A tyrosine on a loop near the N-terminus stood out at the edge of this site, beside a helical surface where arginines and a lysine surrounded a small hydrophobic patch. The target was an AraC-like DNA-binding protein from an unclassified Luteibacter, and the binder was a 65-residue minibinder. All structures and binding outcomes here came from computation, and none was measured.

Target sequence: MAYIRPEARLSELQARHIAAYMEANLSAHMPLYQLASVVHLSVGHFCRAFKGRFGERPRAYLMRRRIAYAKWMMLSTDQPLSEIALACGMADQPHFSNVFRRMTGETPSRWRAEHRQPMAEVVEPA

Starting binder: MTEEEKRKKYEEAVEQYKEYFEKYEELKDLILDLLEDGQKFTFDKEKGILYDENGKILFNRKDYQ

Backbone model:
């Protein structure tokens, strides 16, 4: 039986602010204390309130957004995977590949080859 | 800390604190985020208190009554 602390949830305004902040800084290191300070909460409170609003812990949400951005770049540009890895805040291409495979089930290069359509219109992720 | 080191530390934490992780999902989430962040922490399992590297309390079992 899991115990749950009384409800805490980011306000709609706080949620928009932190989500926008994360999107603008996907390539940067964002420690928890820095994220919490964006919405003026302690780290413990922030993590609880973030999960209450977004349904997942902050680092998991951030990684999901990074992979979504990576997919967009793979489909929309000819950038090599090494550059895409850095743009998504990964230390290098091997780290990016490991994370990408864990989250999608296949390597970035295979995923790109299977999903790339040269005539597809470029669309930025939301 | 490397991705391999992070995964190993996570697996060790899951095994070491299994009863707490099963009871307190918030504690599990915090430790996962701290490990992925590369931040140091201390967990006092007798008291059920998680501290950051500066000694601030991040989680306290007594708040779940």
């Amino acid at each position: 039986m899991a115990y749950i602390r009384p409800e805490a949830r980011l306000s709609e305004l706080q949620a928009r602010h932190i989500a926008a902040y994360m999107e603008a800084n996907l390539s940067a290191h964002m420690p928890l204390y820095q994220l919490a300070s964006v919405v003026h909460l302690s780290v413990g409170h922030f993590c609880r309130a973030f999960k209450g609003r977004f349904g997942e812990r902050p680092r998991a949400y951030l990684m999901r957004r990074r992979i979504a951005y990576a997919k967009w770049m793979m489909l929309s540009t000819d950038q090599p995977l090494s550059e895409i890895a850095l743009a998504c805040g990964m230390a290098d291409q091997p780290h990016f590949s490991n994370v990408f495979r864990r989250m999608t089930g296949e390597t970035p290069s295979r995923w790109r080859a299977e999903h790339r359509q040269p005539m597809a219109e470029v669309v930025e992720p939301a | 800390m490397t991705e391999e080191e992070k995964r190993k530390k996570y697996e060790e934490a899951v095994e070491q604190y299994k009863e707490y992780f099963e009871k307190y999902e918030e504690l599990k989430d915090l430790i996962l985020d701290l490990l992925e962040d590369g931040q140091k922490f201390t967990f006092d399992k007798e008291k059920g208190i998680l501290y950051d590297e500066n000694g601030k309390i991040l989680f306290n079992r007594k708040d779940y009554q």

At the start, the binder's second helix presented E25, E26, D29, D33, E36 and D37 to target R48, K51, R57 and R59, while its L30 and L34 touched target C47 and L32. Binder K23, Y24, D63 and Y64 held the target's N-terminal loop. Every substitution below was made in the binder, and "the parent" means the best design up to that point.

The E22K variant's predicted affinity was lower than the parent's. E22, in the first helix, had only grazed target M1 and A2, and the variant could not be placed reliably. Reversing a charge near such a basic surface may have been the cost.

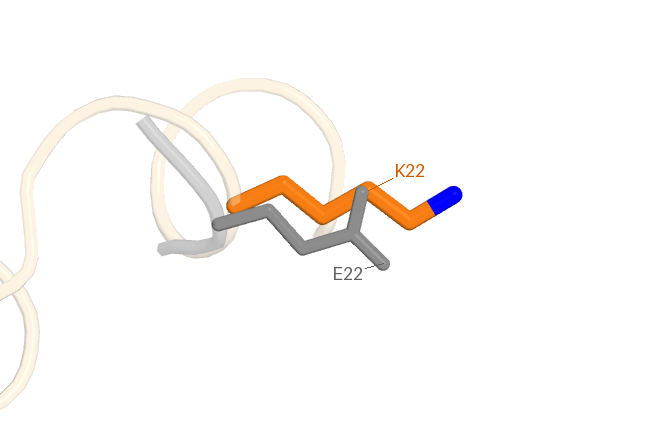
E22K laid onto the parent's pose, with the old side chain gray and the new one orange; target residues, blue in these close-ups, were too distant to draw. These views use one predicted model apiece and draw its polar contacts as dashes; some don't hold up in repeat predictions, and the text doesn't count them.

Modelled binding after E22F with E26Q was weaker. E26 had formed a salt bridge with target R48, which a neutral amide could not reproduce, while position 22 gained a bulky ring. The pose was uncertain, and neither substitution could be blamed alone.

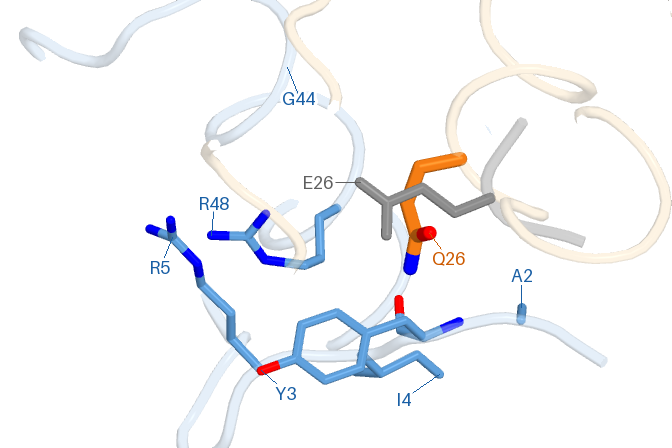
E26Q with target R48, G44 and residues A2 to R5.

Predicted affinity for the E36R and L58Y variant went down, with no dependable binding mode. E36 had paired with target R57, so arginine probably brought like charges together. L58, on the third strand, had rested against target V43, where tyrosine may have been too large.

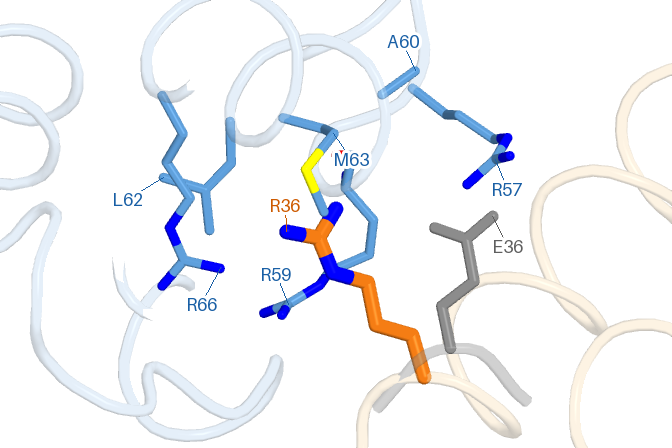
E36R laid onto the parent's pose, near target R57, R59 and M63.

One would expect the E36W variant to bind more weakly than the parent. Its placement was unresolved, but this single substitution suggested that a large aromatic surface was a poor trade for the salt bridge to target R57.

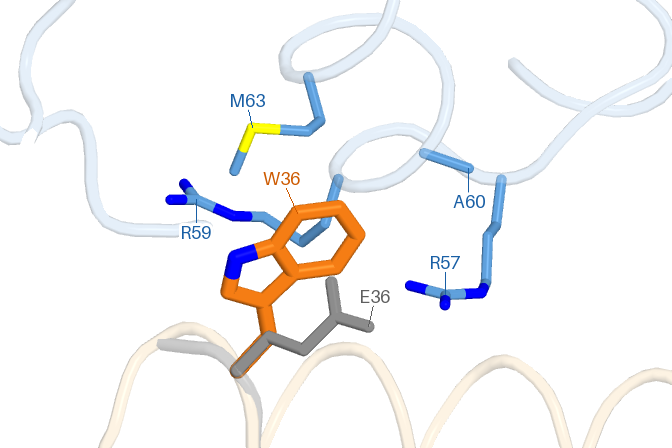
E36W laid onto the parent's pose, near target R57, R59, A60 and M63.

Under L34F, computed binding was about the same. The ring kept leucine's contact with target L32 and also reached target V43. Elsewhere, binder E3 gained a hydrogen bond to target H95, and binder D63 lost its packing against target R5. Position 34 apparently had room for a larger hydrophobe without benefiting from it, and leucine stayed.

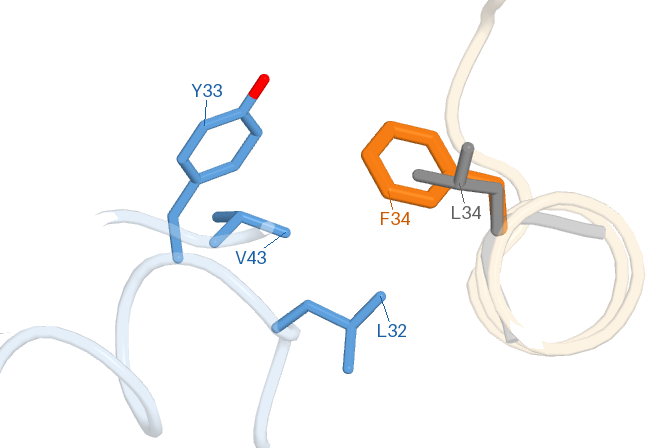
L34F with target L32, Y33 and V43.

With K23F and E36W together, predicted affinity decreased. K23 had lain against target Y3 and shared a backbone hydrogen bond with it, but the model gave no trustworthy picture of phenylalanine there. Since E36W had already fared worse alone, this said little about K23F.

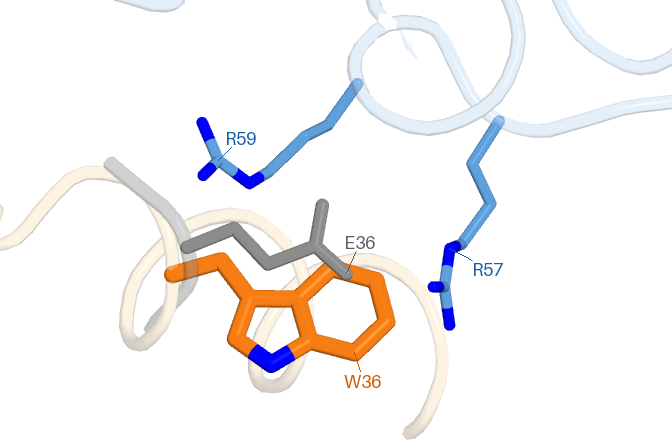
E36W beside target R57 and R59.

The variant carrying D37G and L58A had a much higher predicted affinity and became the parent. D37 had made a salt bridge with target R59 and a hydrogen bond to the backbone of target L32, whereas glycine only brushed R59. Binder Q39 now made a hydrogen bond to that backbone and leaned on target P31, and binder E3 bonded to target H95. A58 still touched target V43. The smaller residues may have let the binder settle better, though their contributions could not be separated.

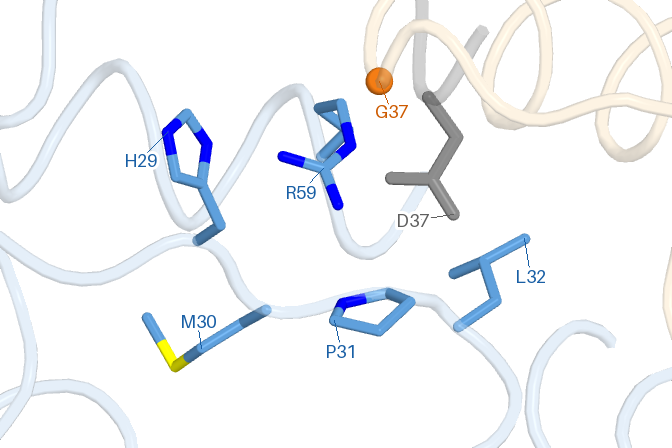
D37G with target P31, L32 and R59.

Modelled binding after L30D with G37D was far weaker, and no convincing complex emerged. L30 had sat against target G44 and C47, where a carboxylate would probably lose its water without finding a partner. G37D also undid one of the substitutions just adopted, so both could have contributed.

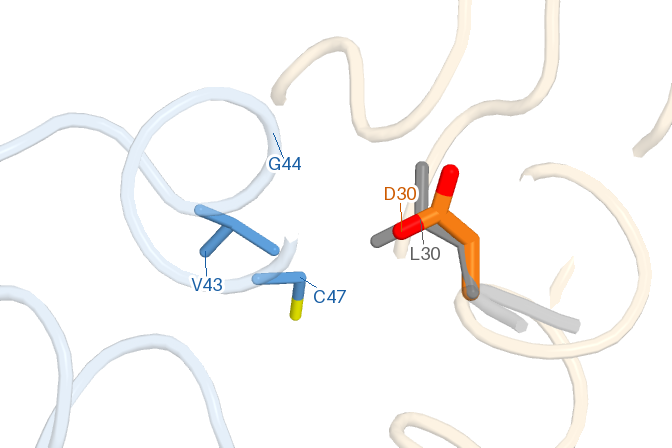
L30D laid onto the parent's pose, facing target V43, G44 and C47.

Predicted affinity for K23N with A58S fell sharply, leaving the pose in doubt. Asparagine could in principle keep the backbone bond to target Y3, but lacked lysine's long aliphatic stem for packing on it. Serine put a polar hydroxyl beside target V43. Either might have mattered.

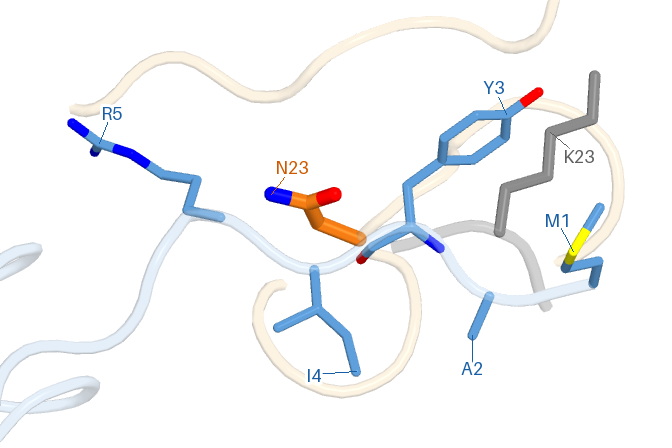
K23N laid onto the parent's pose, beside target residues M1 to R5.

One would expect the D29T and E53D variant to bind much less tightly. D29 had lain between target K51 and R57, forming a salt bridge with the lysine, and E53 had contacted target Y33 from a loop. The new arrangement was unclear, but threonine removed a well-placed charge and aspartate shortened the loop residue's reach.

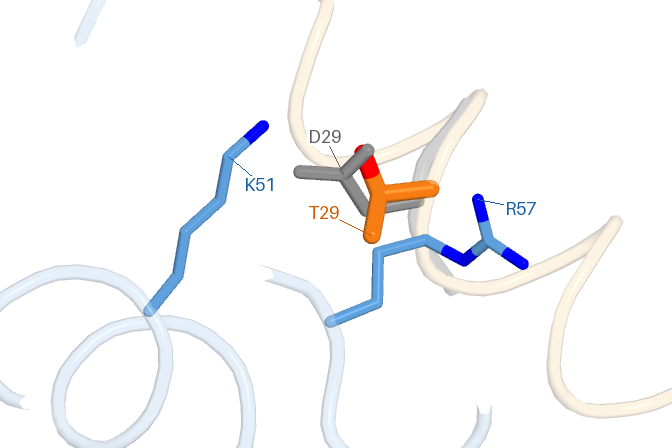
D29T laid onto the parent's pose, near target K51 and R57.

Under D29S with D63E, computed binding was far worse, again without a reliable pose. D63E kept the charge that had paired with target R5, while D29S gave up the one facing target K51. Two large losses involving D29 pointed toward a need for its acid, although neither variant isolated it.

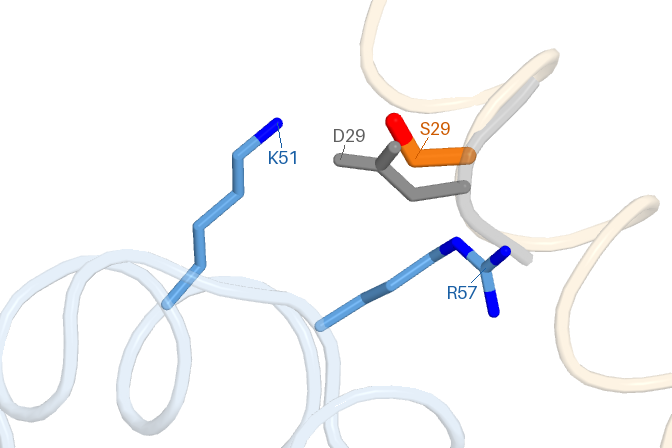
D29S with target K51 and R57.

The predicted affinity of the Q39L and N54D variant decreased steeply, and its position on the target was unsettled. Leucine had no amide to continue Q39's hydrogen bond to the backbone of target L32. N54 had scarcely reached target Y33, making Q39L the likelier cause, though not a proven one.

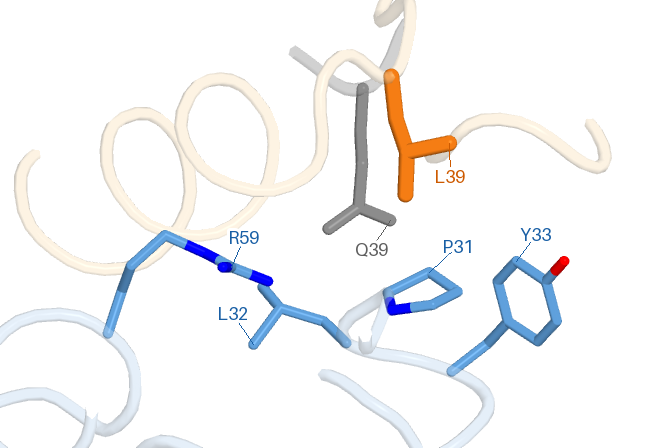
Q39L laid onto the parent's pose, near target P31, L32, Y33 and R59.

The E26D variant's modelled affinity was higher, and it became the parent. The shorter acid still lay against target R48 but no longer formed the salt bridge. Binder Q39 gained a hydrogen bond to target R59, while binder L30 lost contact with target C47. These exchanges did not clearly explain the improvement.

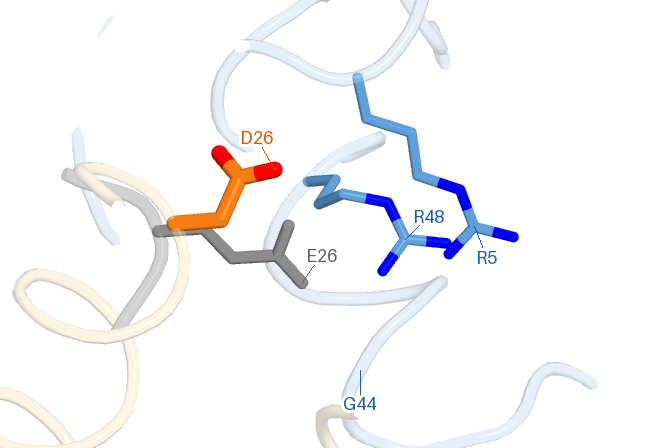
E26D with target R5, G44 and R48.

Binding after Y24N was predicted to be far weaker. Y24, in the loop between the first two helices, had packed against target Y3, and asparagine made no lasting contact. Binder K23 and Y64 lost their hold on that tyrosine too, including K23's backbone hydrogen bond. A new backbone bond between binder A58 and target G44 did not compensate. The Y24 ring seemed to organize this whole corner.

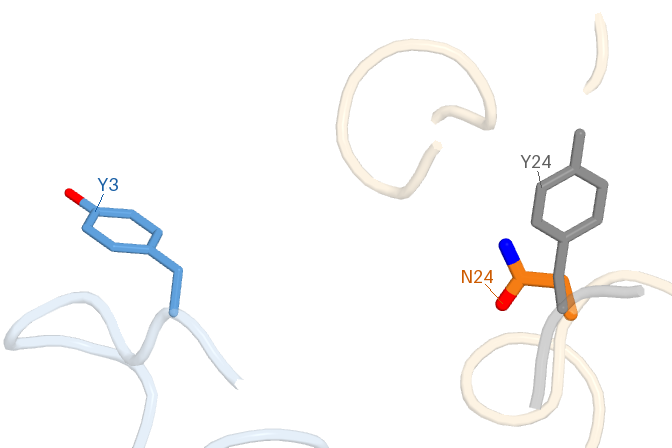
Y24N beside target Y3.

Predicted affinity for E3Q with K56N dropped. Binder E3 had packed against and hydrogen-bonded to target H95, and had formed a salt bridge with target R102; glutamine instead touched target V99. Position 56 made no persistent contact with either side chain, so the lost E3 interactions were the more plausible explanation.

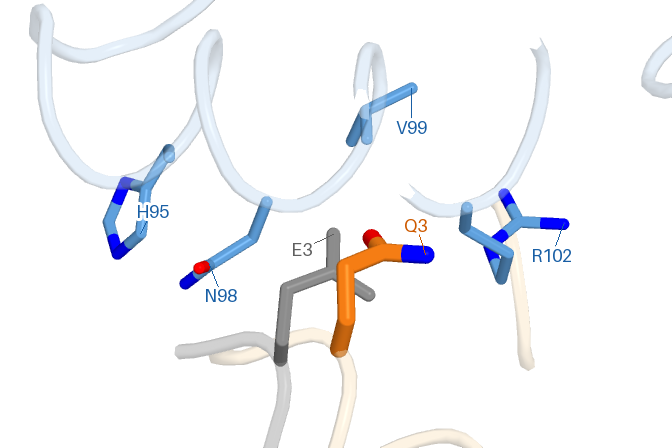
E3Q with target H95, N98, V99 and R102.

One would expect the E22A and E53T variant to bind more tightly, and both substitutions were kept. A22 still only skimmed target M1 and A2, and T53 maintained the contact with target Y33. Binder L30 gained packing against target G44 and C47, while the E3 salt bridge to target R102 and the Q39 hydrogen bond to target R59 disappeared. Removing two acids without salt bridges may have improved the fit, but neither was tested alone.

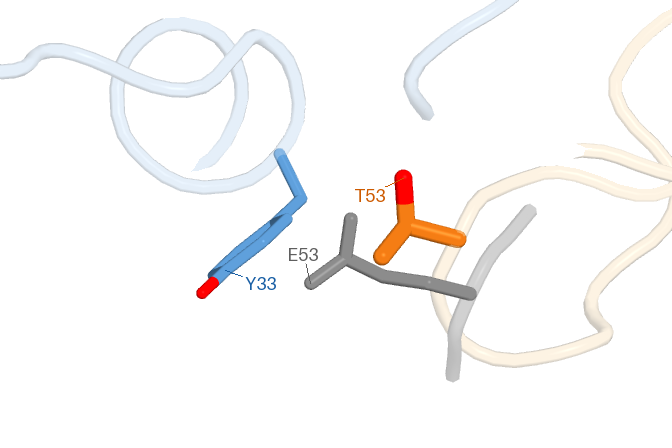
E53T beside target Y33.

That variant was the best overall, combining E22A, E26D, D37G, E53T and L58A. Its interface was modelled with confidence, and its predicted binding was far better than the starting design's.

Final binder: MTEEEKRKKYEEAVEQYKEYFAKYEDLKDLILDLLEGGQKFTFDKEKGILYDTNGKIAFNRKDYQ

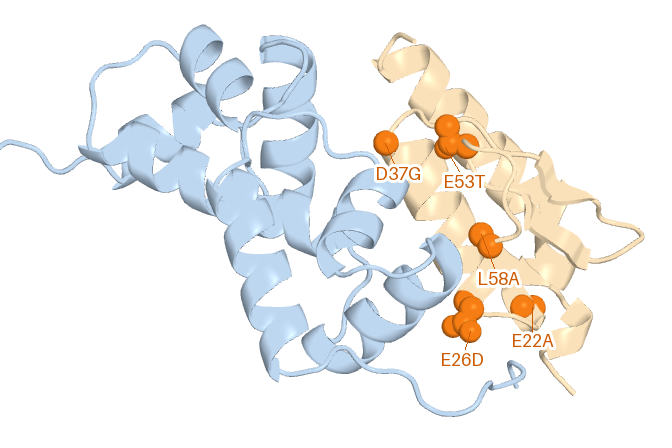
The final complex, with the target pale blue, the binder pale orange and side chains that differ from the start as orange spheres.

For this target, the predictions favored an aromatic residue at binder position 24, joined by K23 and Y64 around target Y3. They favored acids at 29 and 36, facing target K51 and R57, and the shorter aspartate at 26. E25, D33 and D63 supplied further salt bridges, though none was tested alone. The patch formed by target L32, V43, G44 and C47 suited leucine at 30 and either leucine or phenylalanine at 34.

Paired substitutions gave more tentative support to small residues at binder positions 22, 37 and 58, threonine at 53, glutamine at 39 for the backbone of target L32, and glutamate at 3 for target H95. The predictions argued against losing the ring at 24, putting lysine at 22, replacing the acids at 29 or 36, and introducing polar groups at 30 or 58. More salt bridges were not automatically better, since two of the improvements each gave one up at a substituted position.